The target is a Sel1 repeat protein from Alphaproteobacteria.

Target sequence: MAYSDTPVEPANLLGAHSLPDDLYRAGLAYATGTGTEINLVEAHKWFNLAAVRGHEDARAQRQEMAEMLTSAEVKLALQSARDWMKLAN

Starting nanobody (VHH), numbered sequentially along the chain: EVKLVESGGGLVQPGGSLRLSCAASGFSGPPRHMGWYRQTPGKQRDLVATIFVLGSIAYGDSVKGRFTISRDNTKNTVYLQMNSLKPEDTAVYYCAAKPPIRKTEKYWGQGTQVTVSS

Computed backbone of the complex, before any changes:
């Protein structure tokens, strides 16, 4: 299932200028189901992107998501993060 | 059968402290992550704090610096130490736990009332 984009200001408003905290908060919203349905694939993606941009906690949270995903789901999240980086940069 | 049992709620004055406990039983292994949410009448449940399976912690913005979550892995119990309580913290506090592997559902406790009032 594709991620759910809700009014809680998640990934739809993120772009090349987004701060690492903004990416991290999107990951956290998907990981916890806060204002959106839980989607651990999306959570992994956004924590990964936050980590790439230097967020200090995001790498650990990405690892937490990976623990709860299959290898196929992790591959999907990694590809989605790569695709987003191409479009945002 | 999965059960989550909360305790520790009550009435406290502003600036005071409370400690909530949530004991989990009935999981076939340790829960993937556990946390606390709170709800006021007519509103959605908001994240207060969660501790993930590898031990990472996240807090809701309004409680960061005032609340501390911890976990006793030997008892499958999670605690929420709430300091510097404000009237805005008044809510029903729910324990939640996510089951192992490939589930999106959470299990919820019955809730414990926290009231911060002078």
């Amino acid at each position: 299932m594709a991620y759910s984009d809700t009014p809680v200001e998640p990934a739809n408003l993120l772009g090349a200028h987004s701060l690492p905290d903004d990416l991290y908060r999107a990951g956290l919203a998907y990981a916890t189901g806060t204002g959106t349905e839980i989607n651990l694939v999306e959570a992994h993606k956004w924590f990964n992107l936050a980590a790439v941009r230097g967020h200090e906690d995001a790498r650990a949270q990405r690892q937490e998501m990976a623990e709860m995903l299959t290898s196929a789901e992790v591959k999907l999240a990694l590809q989605s993060a790569r695709d987003w980086m191409k479009l945002a940069n | 059968e999965v059960k989550l049992v909360e305790s520790g709620g009550g009435l406290v004055q502003p600036g005071g402290s409370l400690r909530l406990s949530c004991a989990a039983s009935g999981f076939s292994g340790p829960p993937r992550h556990m946390g606390w949410y709170r709800q006021t009448p007519g509103k959605q449940r908001d994240l207060v704090a969660t501790i993930f399976v590898l031990g990472s912690i996240a807090y809701g913005d309004s409680v960061k610096g005032r609340f501390t979550i911890s976990r006793d892995n030997t008892k499958n119990t999670v605690y929420l130490q709430m300091n510097s309580l404000k009237p805005e913290d008044t809510a029903v506090y729910y324990c939640a736990a996510k089951p192992p592997i490939r589930k999106t559902e959470k299990y919820w406790g019955q809730g414990t009332q926290v009231t911060v009032s002078s």

All structures and binding outcomes described here are computed rather than measured.

Variant 1 makes two mutations in the binder's CDR2, L to V at position 54 and S to R at position 56. The starting sequence has no reliable pose on the target, so neither old residue has contacts to report. The variant scores below the start, which remains the parent sequence. It cannot be placed reliably either, leaving the drop unexplained.

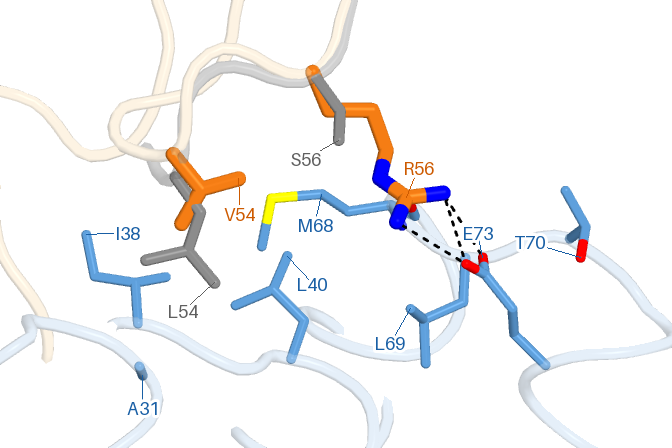
L to V at position 54 and S to R at position 56, with the old binder laid onto the new pose, old side chains in gray, new ones in orange, and target A31, I38, L40, M68, L69, T70 and E73 in blue. In every panel, a dashed line is a polar contact in that particular model; only those that persist from model to model count as bonds in the text.

Variant 2 changes F to N at position 52, a CDR2 site with no assignable contacts in the parent sequence. It is a poorer predicted binder. The pose stays uncertain, so it is only a guess that the small, polar amide gives up useful hydrophobic surface.

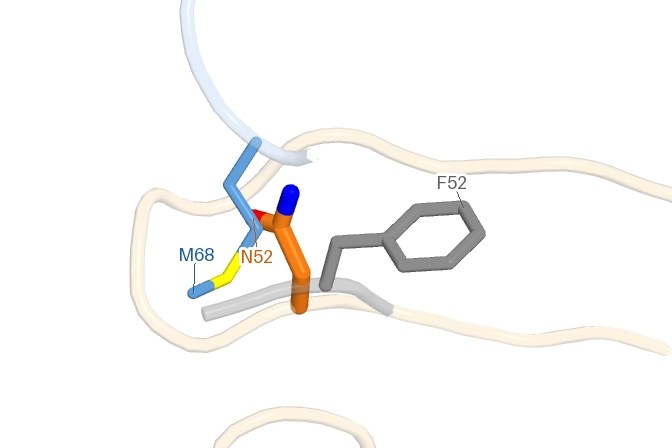
F to N at position 52 near target M68, with the old binder laid onto the new pose.

Variant 3 changes G to S at position 55 in CDR2, where the glycine has no defined partner. It scores about level with the parent sequence and is not kept. The backbone of S55 hydrogen bonds to target E64 in the model, but that contact brings no clear advantage.

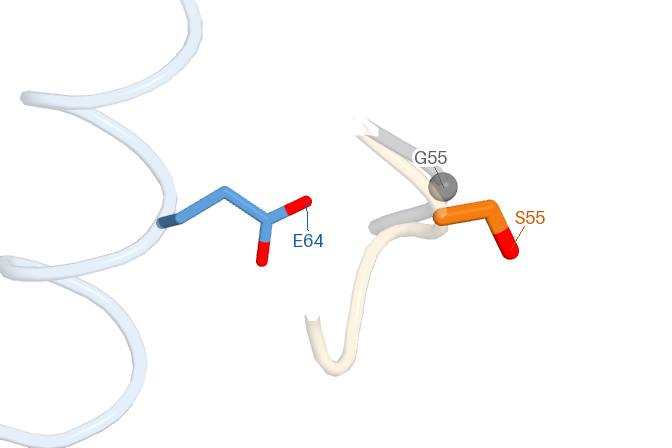
G to S at position 55, beside target E64.

Variant 4 combines V to P at position 53 in CDR2 with K to P at position 103 in CDR3. Neither old residue has a dependable placement against the target. The variant is predicted to bind far better and becomes the parent sequence. P53 rests against target M68, while P103 makes no lasting contact. Proline restricts the backbone, so either mutation may hold its loop in a shape that suits the target, but their contributions are not separated.

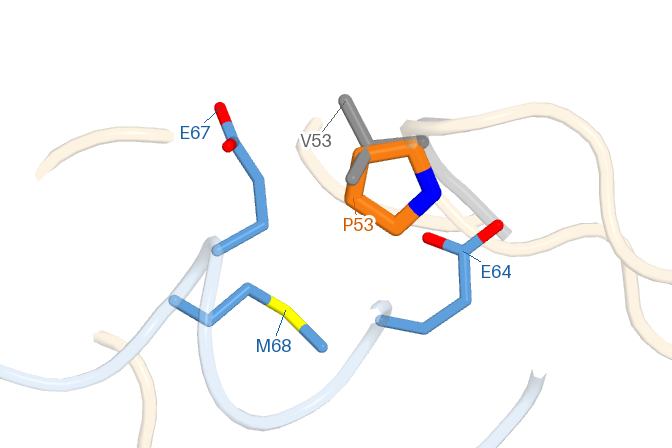
V to P at position 53, with target E64, E67 and M68.

Variant 5 changes P to K at position 53, replacing the ring that lies on target M68. By the score, it is far inferior to the parent sequence. K53 makes a backbone hydrogen bond to target E64 but does not pack on M68, and binder F52 loses touch with target L28. A flexible, charged side chain probably replaces neither proline's compact nonpolar surface nor its hold on the loop.

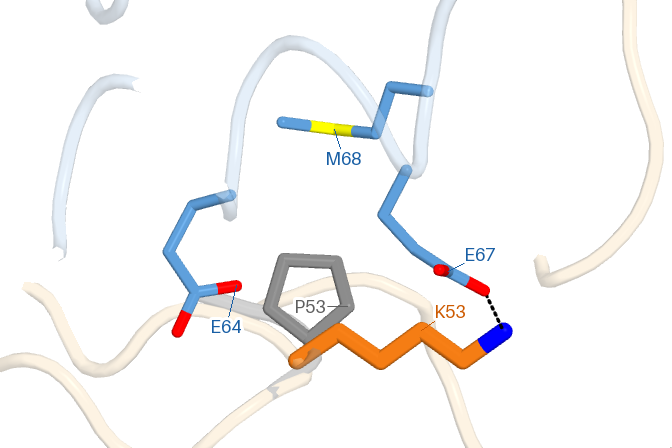
P to K at position 53, with target E64, E67 and M68.

Variant 6 pairs H to E at position 33 in CDR1 with F to N at position 52. In the parent sequence, H33 touches target M68, and F52 sits among target L28, A31, Q61, E64 and M65. The result is a far poorer predicted binder, with no reliable pose. Removing the phenyl ring plausibly empties the center of the interface, and a new negative charge may also be unwelcome near the target's acidic helix.

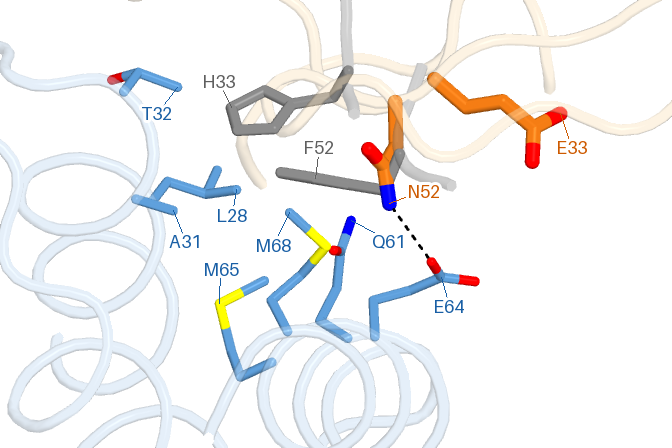
H to E at position 33 and F to N at position 52, with target L28, A31, T32, Q61, E64, M65 and M68.

Variant 7 changes I to Q at position 57, a CDR2 residue whose backbone hydrogen bonds to target Q61. Predicted binding is about the same, and the parent sequence stays. Q57 keeps the bond, which likely depends little on the side chain. Elsewhere, binder T50 gains contact with target T32 and binder R102 forms a salt bridge with target E73, while binder Y37 and F52 let go of target T32 and L28, respectively.

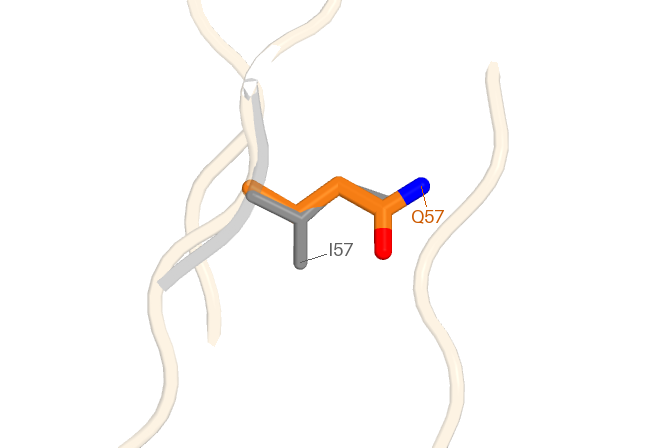
I to Q at position 57, with no target residue near enough to draw.

Variant 8 carries F to N at position 52 and P to I at position 53. The old residues together cover target L28, A31, Q61, E64, M65 and M68. It scores far below the parent sequence, and the model no longer settles on a binding position. Losing the aromatic ring and the neighboring backbone restraint may undo the fit of CDR2, though the share of each is unknown.

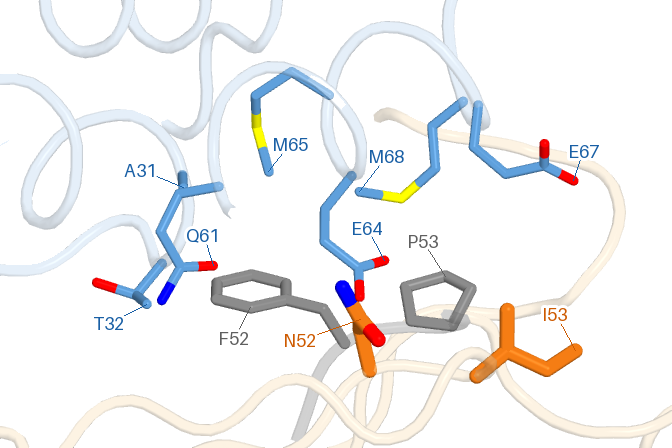
F to N at position 52 and P to I at position 53, laid onto the earlier design's pose, with target A31, T32, Q61, E64, M65, E67 and M68.

Variant 9 changes R to G at position 32 in CDR1 and P to L at position 53. Both old residues lean on target M68. This variant is predicted to bind worse. G32 only grazes that methionine, L53 makes a backbone hydrogen bond to target E64 in place of the packing, and binder S56 loses a hydrogen bond to the same glutamate. Thinner coverage of the methionine or looser loops could account for the decline.

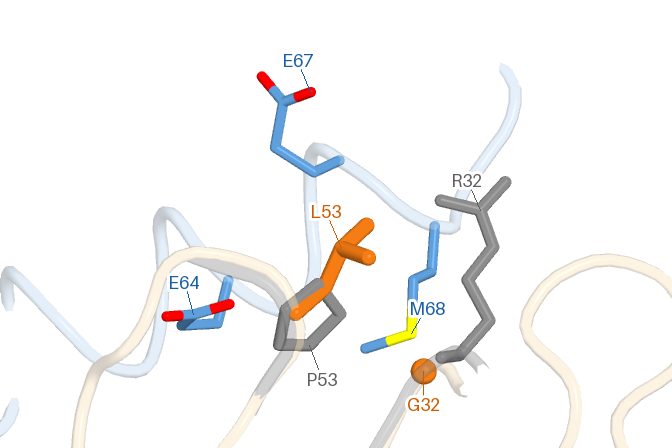
R to G at position 32 and P to L at position 53, with target E64, E67 and M68.

Variant 10 changes G to R at position 55 and S to Y at position 56. Both old residues hydrogen bond to target E64 through their backbones, and S56 adds a side-chain hydrogen bond and packing. The pair is far inferior by the score, and no trustworthy pose remains. Although arginine might seem a natural partner for glutamate, these larger residues may distort or crowd the turn that holds it.

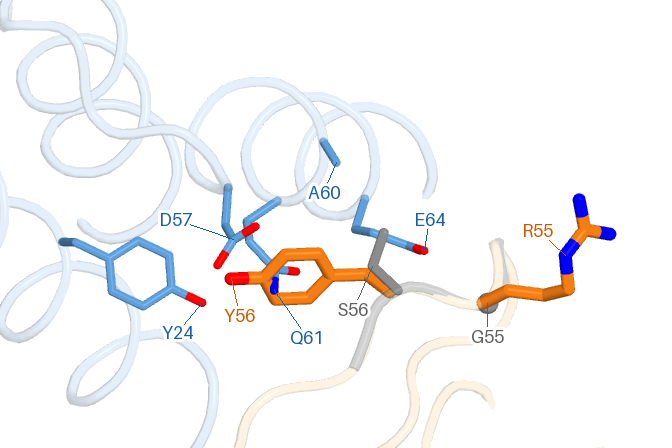
G to R at position 55 and S to Y at position 56, laid onto the earlier design's pose, with target Y24, D57, A60, Q61 and E64.

Variant 11 combines L to F at position 54 with E to R at position 105 in CDR3. L54 lies along target Q63, E64 and E67 and bonds to E64 through its backbone, whereas E105 has no consistent partner. The variant is predicted to bind far worse. F54 keeps those contacts except the one with target Q63, and R105 remains unengaged. Binder R32 leaves target M68, although binder S56 gains a hydrogen bond to target Q61 and binder K64 a salt bridge to target D57. These mixed changes do not explain so large a drop.

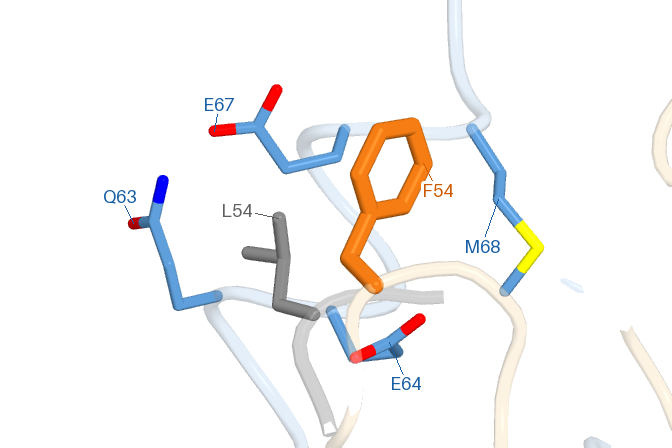
L to F at position 54, with target Q63, E64, E67 and M68.

Variant 12 changes F to R at position 52, where the ring nestles among target L28, A31, Q61, E64 and M65. It scores far below the parent sequence and cannot be placed with confidence. As a single mutation, it ties the loss to this position. The largely nonpolar site seems to need a hydrophobic group, and a large side chain ending in a charge is no substitute.

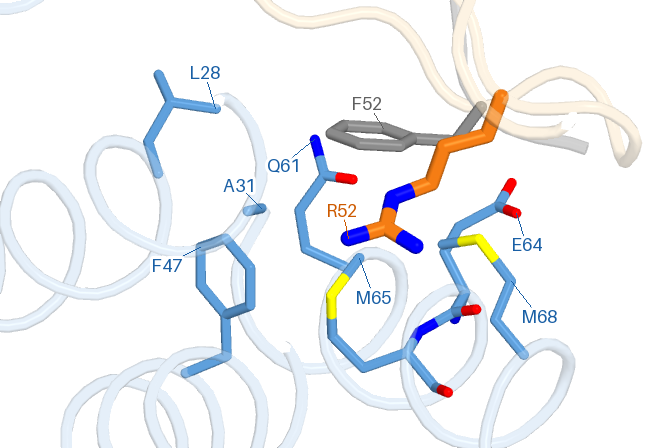
F to R at position 52, laid onto the earlier design's pose, with target L28, A31, F47, Q61, E64, M65 and M68.

Variant 13 changes H to Q at position 33, replacing a ring that lies against target M68. It is a better predicted binder and becomes the parent sequence. Q33 only brushes that methionine, and binder R32 loses its contact there too. However, binder P103 now packs against target L40 and M68, and binder K98 hydrogen bonds to the backbone of target A31. The benefit may be indirect, with the more flexible glutamine letting CDR3 settle closer.

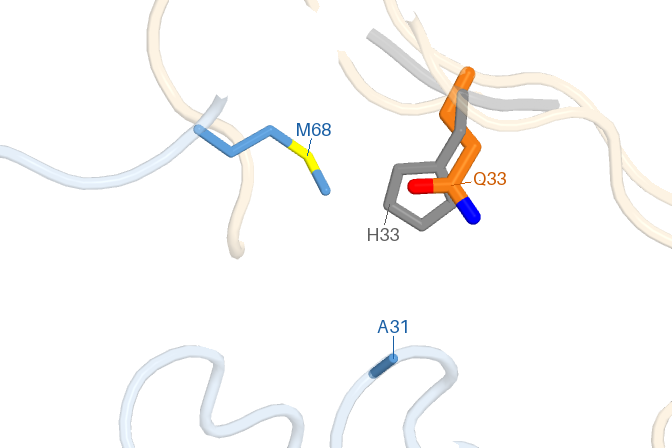
H to Q at position 33, with target A31 and M68.

Variant 14 pairs S to H at position 56 with K to N at position 98 in CDR3. S56 packs against target E64 and holds it with backbone and side-chain hydrogen bonds, while K98 bonds to the backbone of target A31. The variant is superior by the score, and both mutations pass into the parent sequence. H56 preserves the serine's interactions and also reaches target A60, while N98 just skims target I38. Binder Q33 takes over the bond to target A31, binder R32 returns to target M68, and binder P53 adds contact with target E67. Either the larger histidine or the rearrangement around position 98 could supply the gain.

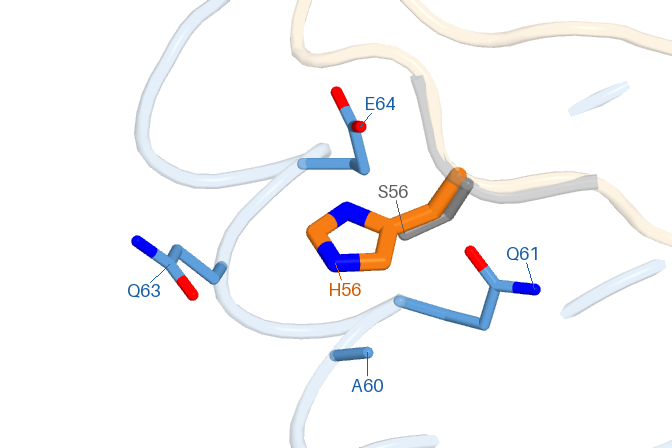
S to H at position 56, with target A60, Q61, Q63 and E64.

Variant 15 changes P to K at position 53 in the updated parent sequence, where the proline meets both target E67 and M68. It is predicted to bind worse. K53 again offers only a backbone hydrogen bond to target E64, and binder F52 and K106 lose their packing on target L28 and I38, respectively. Lysine has now lost ground in two backgrounds, suggesting that proline's shape is worth more than the added bond.

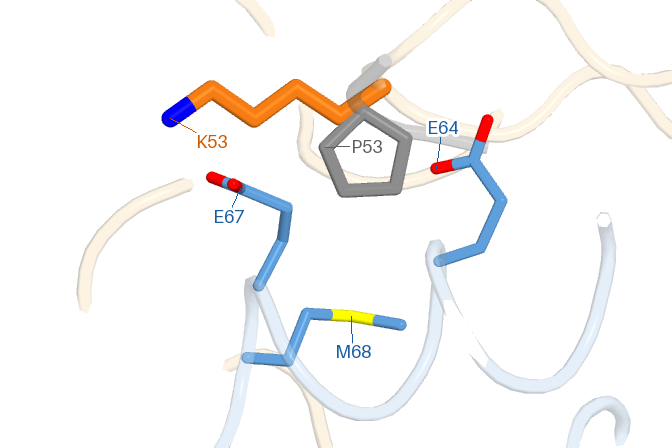
P to K at position 53, beside target E64, E67 and M68.

Variant 16 carries P to Y at position 53 and T to L at position 104 in CDR3. P53 contacts target E67 and M68, and T104 contacts target I38 and L40. This combination scores below the parent sequence. L104 keeps both partners, but Y53 trades proline's packing for a backbone hydrogen bond to target E64. Binder R32 also loses its salt bridge and hydrogen bond to target E67, and binder P103 leaves target L40. The pattern resembles the other replacements of P53, though a cost from L104 cannot be excluded.

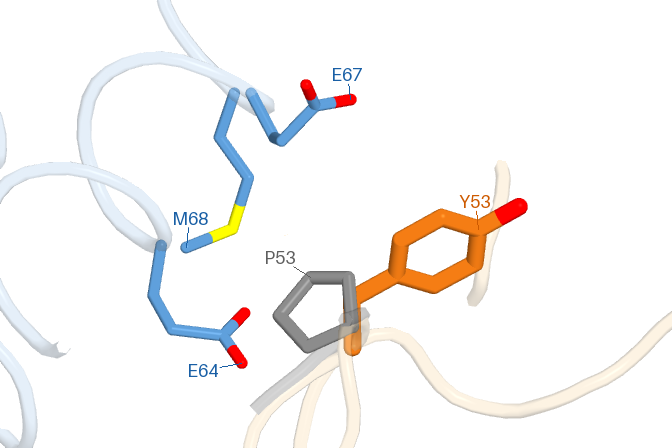
P to Y at position 53, with target E64, E67 and M68.

Variant 17 changes L to I at position 54, which lies across target Q63, E64 and E67 and makes a backbone hydrogen bond to E64. The two sequences score about equally, and leucine is retained. I54 reproduces all of those contacts, so the site appears to accept either branching pattern in an aliphatic side chain of this size.

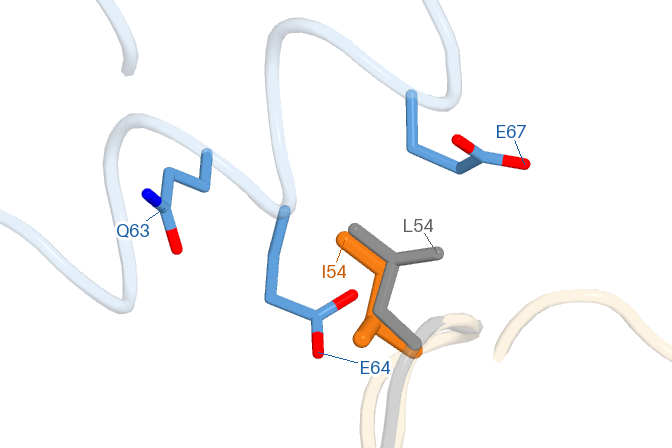
L to I at position 54, with target Q63, E64 and E67.

Variant 18 combines R to G at position 32 with A to V at position 58 in CDR2. R32 forms a salt bridge with target E67, hydrogen bonds to its backbone and touches target M68, while A58 sits on target L28. The variant is a far poorer predicted binder. G32 has only a glancing contact with target M68, as does V58 with target L28 and Q61. The pose shifts, taking binder L47 and F52 off target L28 and bringing F52 onto target M68. Binder Y37 swaps its packing on target T32 for a hydrogen bond to that residue's backbone. The missing arginine, extra bulk at position 58, or both may displace the binder.

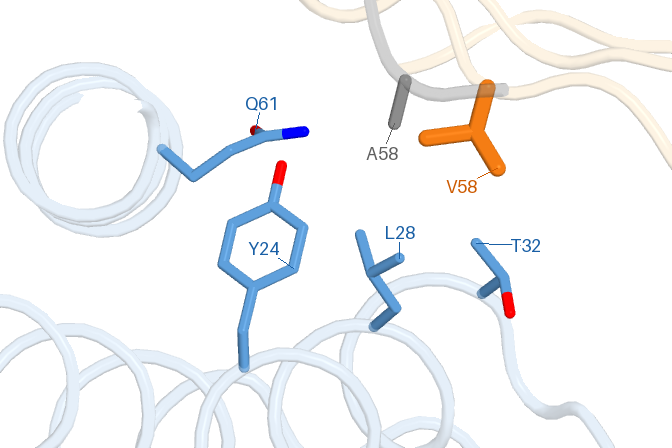
A to V at position 58, with target Y24, L28, T32 and Q61.

Variant 19 changes G to S at position 29 in CDR1 and I to T at position 57. G29 has no persistent contact, and I57 bonds to target Q61 through its backbone. Predicted binding is essentially unchanged, so neither mutation is kept. S29 stays unengaged and T57 preserves the bond, again suggesting that the side chain at position 57 matters little. Binder T50 picks up target T32, and binder F52 exchanges target L28 for M68.

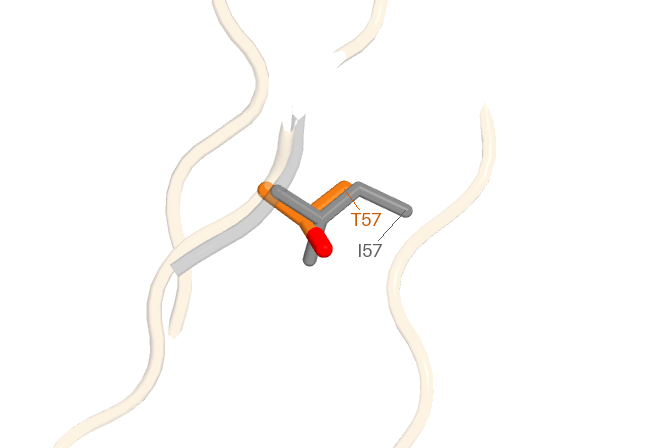
I to T at position 57, with no target residue within drawing distance.

The best design overall is variant 14, which scores far above the start and has a confidently predicted interface. It carries H to Q at position 33, V to P at position 53, S to H at position 56, K to N at position 98 and K to P at position 103.

Final sequence: EVKLVESGGGLVQPGGSLRLSCAASGFSGPPRQMGWYRQTPGKQRDLVATIFPLGHIAYGDSVKGRFTISRDNTKNTVYLQMNSLKPEDTAVYYCAANPPIRPTEKYWGQGTQVTVSS

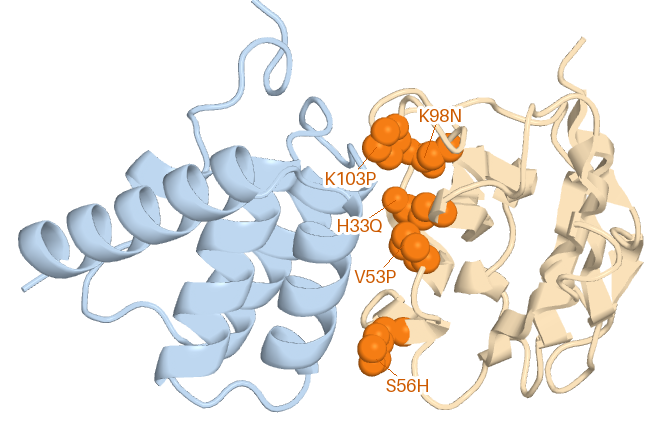
The whole final complex, with the target in pale blue, the binder in pale orange and the side chains that differ from the start as orange spheres.

The predictions favor a binder whose CDR2 fits closely against the target helix running through A60 to M68. They prefer phenylalanine at position 52 to fill the site by target A31 and M65, proline at 53 against target E67 and M68, and leucine or isoleucine at 54. The backbones of binder residues 54 to 56 all hydrogen bond to target E64. This arrangement works with a small residue at 55 and a hydrogen-bonding side chain at 56, histidine in the best design. Position 57 acts through its backbone and tolerates isoleucine, glutamine or threonine.

Around that core, the favored model uses arginine at 32 to pair with target E67 and glutamine at 33 to reach the backbone of target A31. Binder Y37, L47 and A58 cover target L28 and T32, and binder D61 forms a salt bridge with target R25. In CDR3, P103, T104 and K106 supply packing surface for target I38 and L40.

The predictions argue most clearly against a polar or charged residue at position 52 and against replacing the proline at 53. Bulky residues at 55 and 56 together, glycine at 32, valine at 58, and phenylalanine at 54 with arginine at 105 are also best avoided, although that evidence comes only from paired mutations.